Mutational analysis of a nanobody against a Streptomyces PH domain-containing protein

The target is a PH domain-containing protein from an unclassified Streptomyces.

Target sequence, possibly one domain of the protein: MIYIISRGYGRALLTPEGISFSGLLSRGRSIPWSDVIDIEKRHHTARSNQWWDLRLVRANGRPLTVPGAFTSNGYDPKFEAKYALLCQYWRRATS

Starting nanobody, numbered sequentially along the chain: EVQLVESGGGVVQPGGSLRLSCVASRIIVSERHMAWYRQTPGNQRDWLATILSNGNTYYADSVKGRFTVSRDNAKNTVYLQMNSLRPEDTALYYCRDALRDYWGQGTLVTVSS

Modelled complex:
Amino acid sequence: MIYIISRGYGRALLTPEGISFSGLLSRGRSIPWSDVIDIEKRHHTARSNQWWDLRLVRANGRPLTVPGAFTSNGYDPKFEAKYALLCQYWRRATS
Amino acid sequence: EVQLVESGGGVVQPGGSLRLSCVASRIIVSERHMAWYRQTPGNQRDWLATILSNGNTYYADSVKGRFTVSRDNAKNTVYLQMNSLRPEDTALYYCRDALRDYWGQGTLVTVSS
Repeated sequence: MIYIISRGYGRALLTPEGISFSGLLSRGRSIPWSDVIDIEKRHHTARSNQWWDLRLVRANGRPLTVPGAFTSNGYDPKFEAKYALLCQYWRRATS
Repeated sequence: EVQLVESGGGVVQPGGSLRLSCVASRIIVSERHMAWYRQTPGNQRDWLATILSNGNTYYADSVKGRFTVSRDNAKNTVYLQMNSLRPEDTALYYCRDALRDYWGQGTLVTVSS
């Protein structure tokens, strides 16, 4: 079963086996769920701007930002749904 | 209800050491991915270390070589040994069961110069 999370040009493809990234900066990367050890919601501030994104904490390598999953709003139900779905795929694969 | 109770926080001089404990109830820590996070005021929680159910350990670059995560399965307890502490390690430290999305209430570590 396959699902796509996206916003703008960023996309992440969710499968039972893992997550694949596409977008300007994340071309072709594929991560098995076994490499994911946690999923974080991150809040960022810079000058007068703020945004939230999702980040995979990995066993092998640096944490990776999930393309297509970000928001500039403190409350964004589409962003929360993307987080919930990402966690569902990950937890199902690692249980 | 799952409970994670952190302890062992306190005030310590730079260069000092502390060992934090996380005692779990209603889960078995050796069957879980257990993690330590910390949080400074006005900021989100930052990942520090994880011990997987298979015993493998992973660390953030900022603490690698100074912090060690371990567990004592007989006591159902996860530890964070923190050495060579710095003022920037001052934070509220949380234990987490990542697969079940549980958090403890935190224990405060203050590194005062």

All structures described here, and the effects of all mutations, are computational predictions rather than measurements.

Design 1 carries Y58R in CDR2, replacing a tyrosine that rests against target I37 and A59. The mutation is predicted to weaken binding greatly relative to the starting nanobody. No reliable binding arrangement emerges, perhaps because a flexible, charged side chain covers these nonpolar residues poorly.

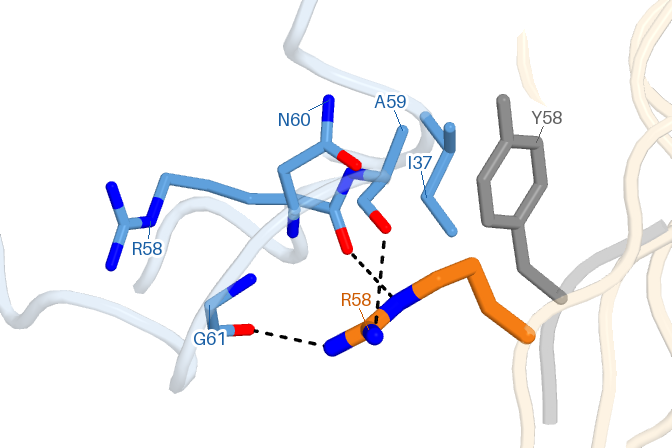
Binder Y58R near target I37, A59 and G61, with the old side chain in gray, the new one in orange and target residues in blue. These views use one predicted model apiece and draw its polar contacts as dashes; some don't hold up in repeat predictions, and the text doesn't count them.

Design 2 introduces R96T in CDR3, where the arginine forms a salt bridge with target D38. The result is a large predicted loss. The nanobody's position becomes uncertain, but a short, neutral threonine cannot maintain the charge pair, which is the likely cause.

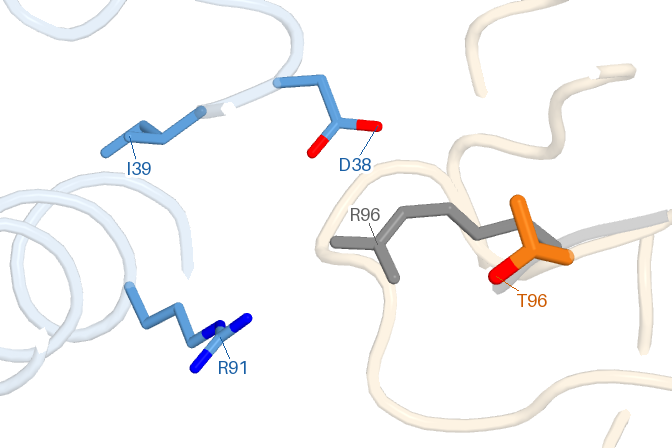
Binder R96T, superimposed on the earlier pose, with target D38, I39 and R91.

In design 3, L52Y replaces a CDR2 leucine that touches target I37. This is computed to be unfavorable, and the starting sequence remains the working design. The new contacts cannot be assigned with confidence, although a bulky ring may fit poorly in the space that leucine occupies.

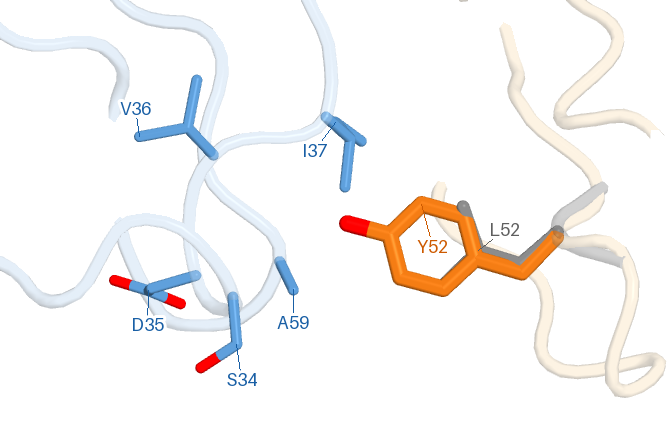
Binder L52Y, superimposed on the earlier pose, with target V36, I37 and A59.

Design 4 makes the mutation I28T at a CDR1 position with no consistent target contact. It is predicted to boost binding and becomes the working design. The smaller, more polar threonine makes no consistent contact either, so the contacts do not explain the change.

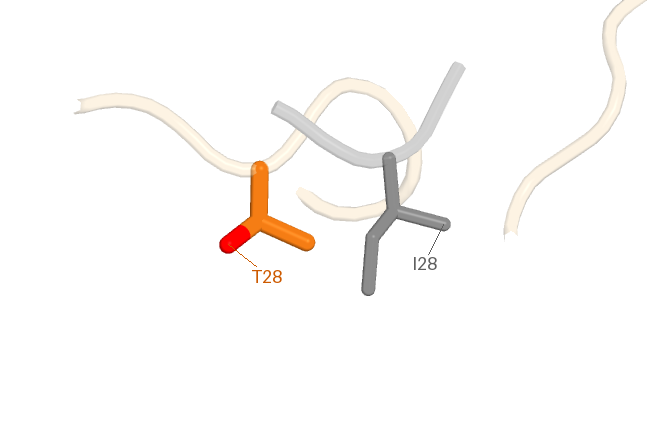
Binder I28T, with no target residue close enough to draw.

Design 5 adds Y58R to the working design, exchanging the tyrosine over target I37 and A59 with I28T now present. It is predicted to destabilize the complex severely. The arginine hydrogen-bonds to the backbone of target G61 and the nanobody shifts, so that binder Y37 loses its hydrogen bond and packing with target E40, and binder Q44 no longer rests on target R42. The new polar contact appears to be a poor trade for a tyrosine that may help position the whole nanobody.

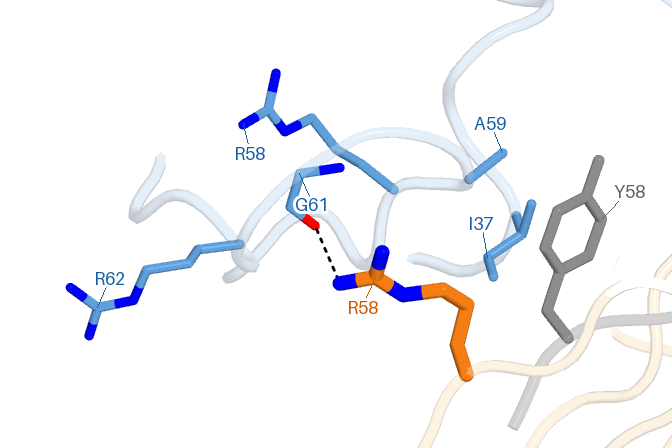
Binder Y58R with target I37, A59, G61 and R62.

Design 6 combines L52F, N54D and L99F. In the working design, L52 touches target I37, N54 has no persistent partner, and L99 in CDR3 lies against target W90 and R91 while its backbone hydrogen-bonds to R91. Together the mutations are predicted to diminish binding sharply. The modelled complex is too uncertain to interpret, and this design alone cannot separate their effects.

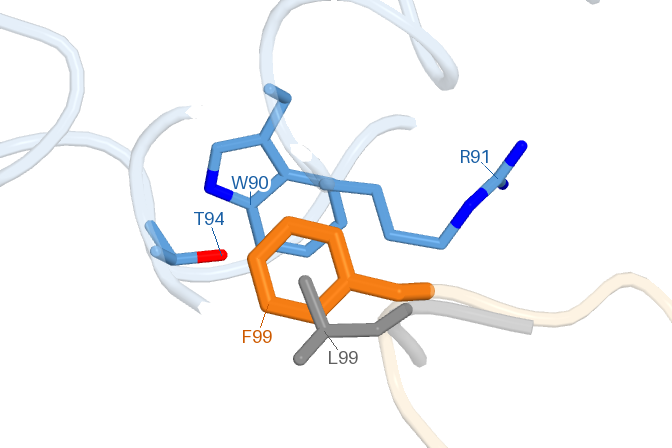
Binder L99F, superimposed on the earlier pose, with target W90, R91 and T94.

Design 7 carries L99F by itself, changing the leucine that meets target W90 and R91. This gives a predicted loss relative to the working design. Phenylalanine touches both residues but lacks the backbone hydrogen bond to R91. Binder D101 gains packing and a salt bridge with target K41, while binder Q44 stops packing against target H43 and binder D46 loses its salt bridge with target R42. In this background, the ring seems to fit only at the expense of other contacts. The larger predicted loss in design 6 suggests an added cost from L52F, N54D or both.

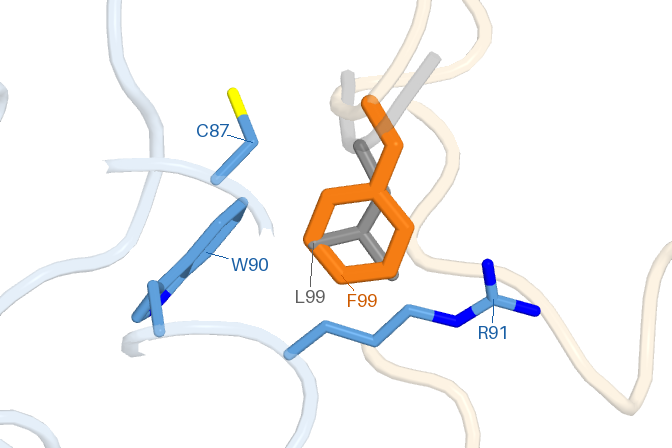
Binder L99F with target C87, W90 and R91, with the earlier binder superimposed on the new pose.

In design 8, H33S shortens a CDR1 histidine that leans on target W90. The change is computed to be highly unfavorable. No dependable pose is obtained, plausibly because serine is too small to replace the histidine ring against the tryptophan.

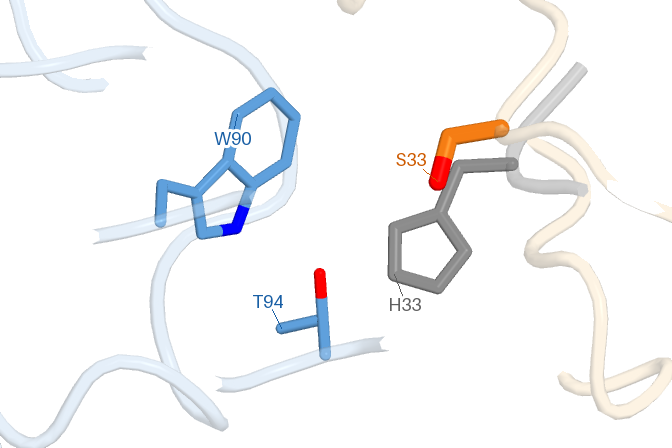
Binder H33S with target W90 and T94.

Design 9 brings together L52A, Y58L and L99Q. The original residues contact target I37, target I37 and A59, and target W90 and R91, respectively. A large predicted loss follows, with no well-defined arrangement of the two proteins. Reduced nonpolar coverage of both I37 and W90 is a reasonable explanation, although no single mutation can be blamed.

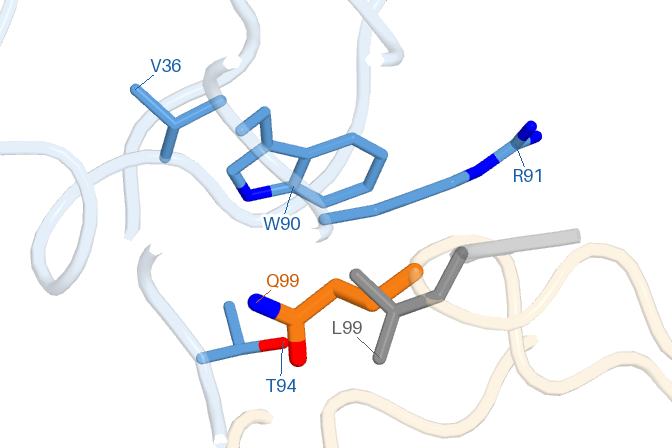
Binder L99Q with target V36, W90, R91 and T94.

Design 10 contains Y58N, A98D and R100P. Binder Y58 covers target I37 and A59, binder A98 sits against target D38 and W90, and binder R100 touches the like-charged target R91. The combination is predicted to weaken binding greatly, and its contacts are unresolved. Any relief of repulsion at position 100 may be outweighed by removing the tyrosine, placing a negative charge beside target D38, or constraining CDR3 with proline.

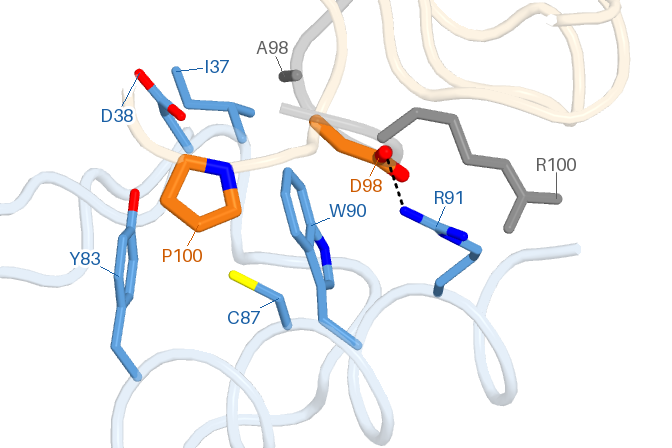
Binder A98D and R100P with target D38, Y83, W90 and R91.

Design 11, Y58F, removes only the hydroxyl from the ring lying on target I37 and A59. It is predicted to diminish binding. Phenylalanine keeps both contacts, so they do not account for the difference. The hydroxyl appears to contribute, although no hydrogen-bond partner on the target is identified for it.

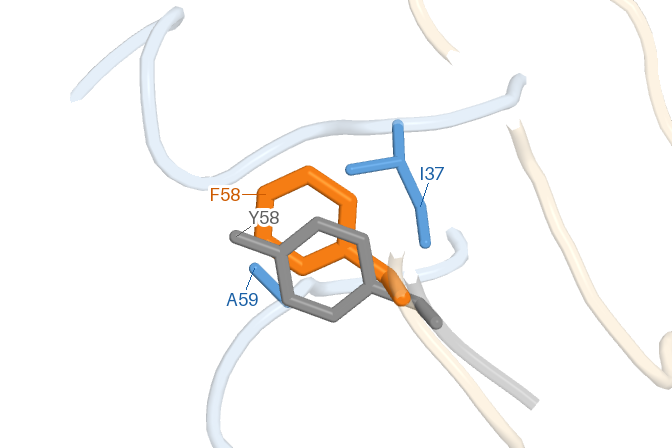
Binder Y58F with target I37 and A59.

Design 12 introduces L99E at the leucine beside target W90 and R91. The mutation is predicted to destabilize the complex. Glutamate forms a salt bridge with R91 but gives up the W90 contact and the backbone hydrogen bond, and the nanobody moves. Binder H33 and N54 gain hydrogen bonds to target T94, and binder D101 reaches target K41, while binder Q44 and R45 lose contacts with target H43 and R42, respectively. A complementary charge apparently does not repay the lost packing and framework interactions.

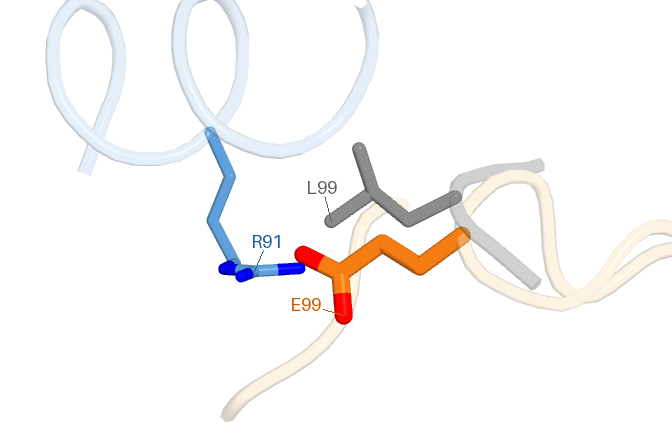
Binder L99E with target R91, with the earlier binder superimposed on the new pose.

In design 13, L99I exchanges the same leucine, against target W90 and R91, for its isomer. This is computed to be unfavorable. Both contacts and the backbone hydrogen bond persist, leaving no evident cause, though branching nearer the backbone may alter the fit.

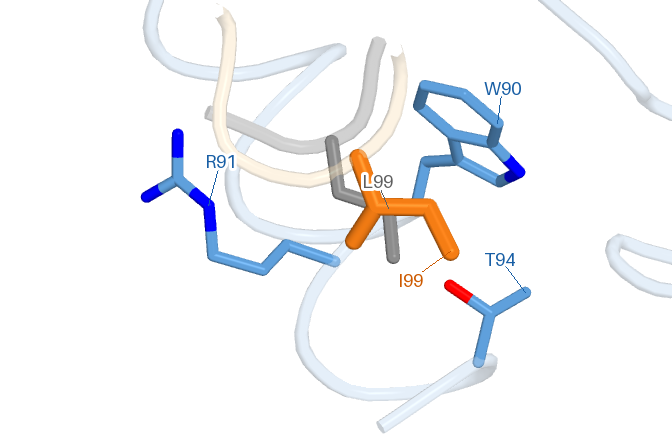
Binder L99I with target W90, R91 and T94.

Design 14 applies L52Y, at the leucine touching target I37, to the working design containing I28T. The predicted loss is large, and the nanobody cannot be placed reliably. Together with design 3, this suggests that the site beside I37 accommodates a compact aliphatic side chain more readily than tyrosine.

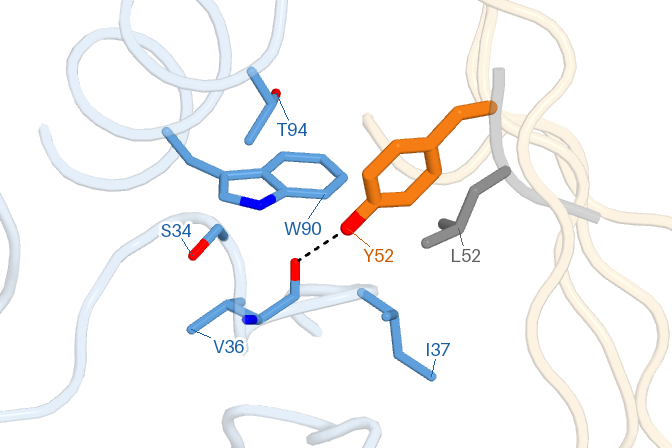
Binder L52Y with target V36, I37, W90 and T94.

Design 15 combines T50S, S53T and L99F. In CDR2, T50 only grazes target I37 and S53 has no regular contact, while binder L99 meets target W90 and R91. The combination is predicted to strengthen binding, and all three mutations join I28T in the working design. Binder S50 still grazes I37, and binder T53 just reaches target T94. Binder F99 contacts target W90, R91 and S95, this time retaining its backbone hydrogen bond to R91. Because L99F alone gives a predicted loss, one or both CDR2 mutations seem to matter, possibly by letting the larger ring settle along the target helix.

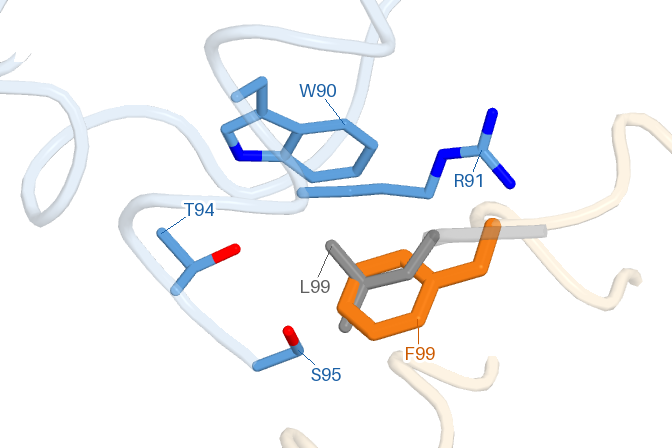
Binder L99F with target W90, R91, T94 and S95.

Design 16 makes the mutation R32Q at a CDR1 arginine that has no lasting contact with the target. It is predicted to stabilize the complex and is carried into the working design. Glutamine has no lasting contact either, but binder F99 now also touches target T94, while the salt bridge between binder D46 and target R42 disappears. The effect is presumably indirect, perhaps reflecting a small adjustment of the loops or less positive charge facing an arginine-rich target.

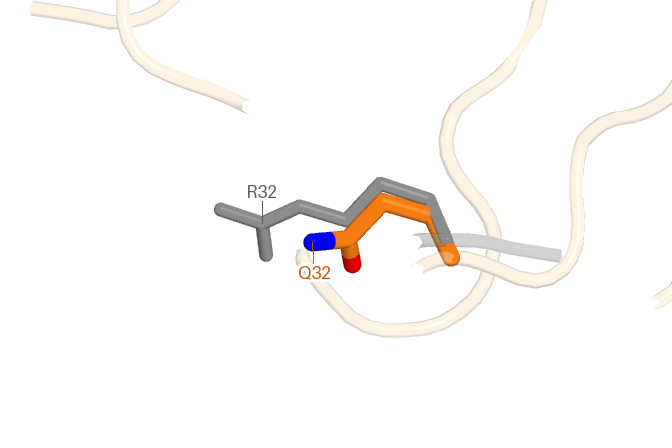
Binder R32Q, with no target residue close enough to draw.

Design 17 carries Y58D, R96M and D101N. Binder Y58 lies on target I37 and A59, and binder R96 both pairs with target D38 and hydrogen-bonds to the backbone of target I39. Binder D101 touches and hydrogen-bonds to target Y83. The set is computed to be strongly unfavorable and yields no trustworthy pose. This agrees with the earlier substitutions at positions 58 and 96, but the contribution of D101N is unknown.

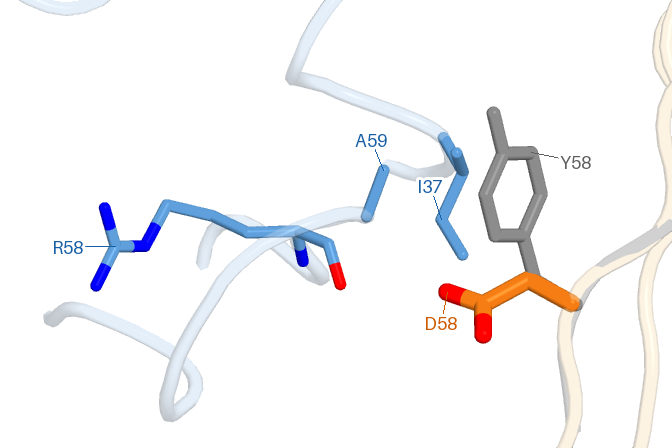
Binder Y58D, superimposed on the earlier pose, with target I37, R58 and A59.

Design 18 introduces S50I, A98F and F99G. Binder S50 lightly brushes target I37, binder A98 abuts target W90, and binder F99 spans target W90, R91, T94 and S95. These mutations are predicted to diminish binding greatly, and the resulting geometry is uncertain. The two enlarged side chains may crowd the interface, while glycine removes a broad packing surface, but these effects cannot be separated.

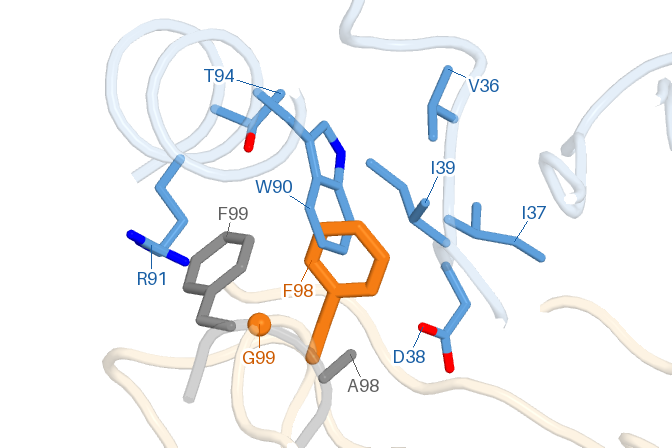
Binder A98F and F99G, superimposed on the earlier pose, with target I37, D38, W90, R91 and T94.

The best design overall is design 16, which carries I28T, R32Q, T50S, S53T and L99F. It shows a large predicted gain over the starting nanobody, and its interface is modelled with confidence.

Final sequence: EVQLVESGGGVVQPGGSLRLSCVASRITVSEQHMAWYRQTPGNQRDWLASILTNGNTYYADSVKGRFTVSRDNAKNTVYLQMNSLRPEDTALYYCRDAFRDYWGQGTLVTVSS

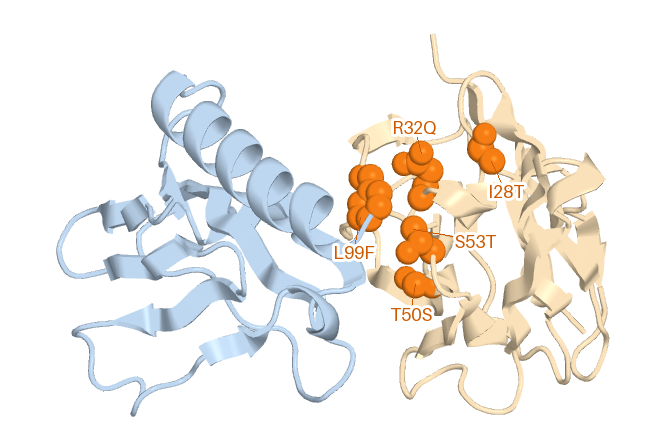
The final complex, with the target in pale blue, the binder in pale orange and side chains that differ from the start as orange spheres.

The predictions favor a binder that covers two nonpolar patches, around target I37 and W90, and satisfies the nearby acidic residues. Binder H33, W47, L52 and Y58 surround target I37, with leucine preferred at 52 and tyrosine preferred even to phenylalanine at 58. Target D38 is best matched by arginine at binder position 96, supported by binder Y37, which hydrogen-bonds to target D38 and E40. Binder Q44 and R45 engage target H43 and R42, and binder D101 meets target Y83, although none of these supporting residues is mutated on its own.

At target W90, the predictions favor histidine at binder position 33 and a large hydrophobic residue at 99, with a small alanine retained at 98. Leucine is preferred at 99 with the original CDR2, and phenylalanine is part of a predicted gain only alongside T50S and S53T. In the final model, binder T53 hydrogen-bonds to the backbone of target T94. Away from direct contact, neutral polar residues are favored at binder positions 28 and 32. The predictions argue against replacing binder Y58, removing the charge of R96, shortening H33, placing tyrosine at 52, or trading hydrophobic packing at 99 for a salt bridge.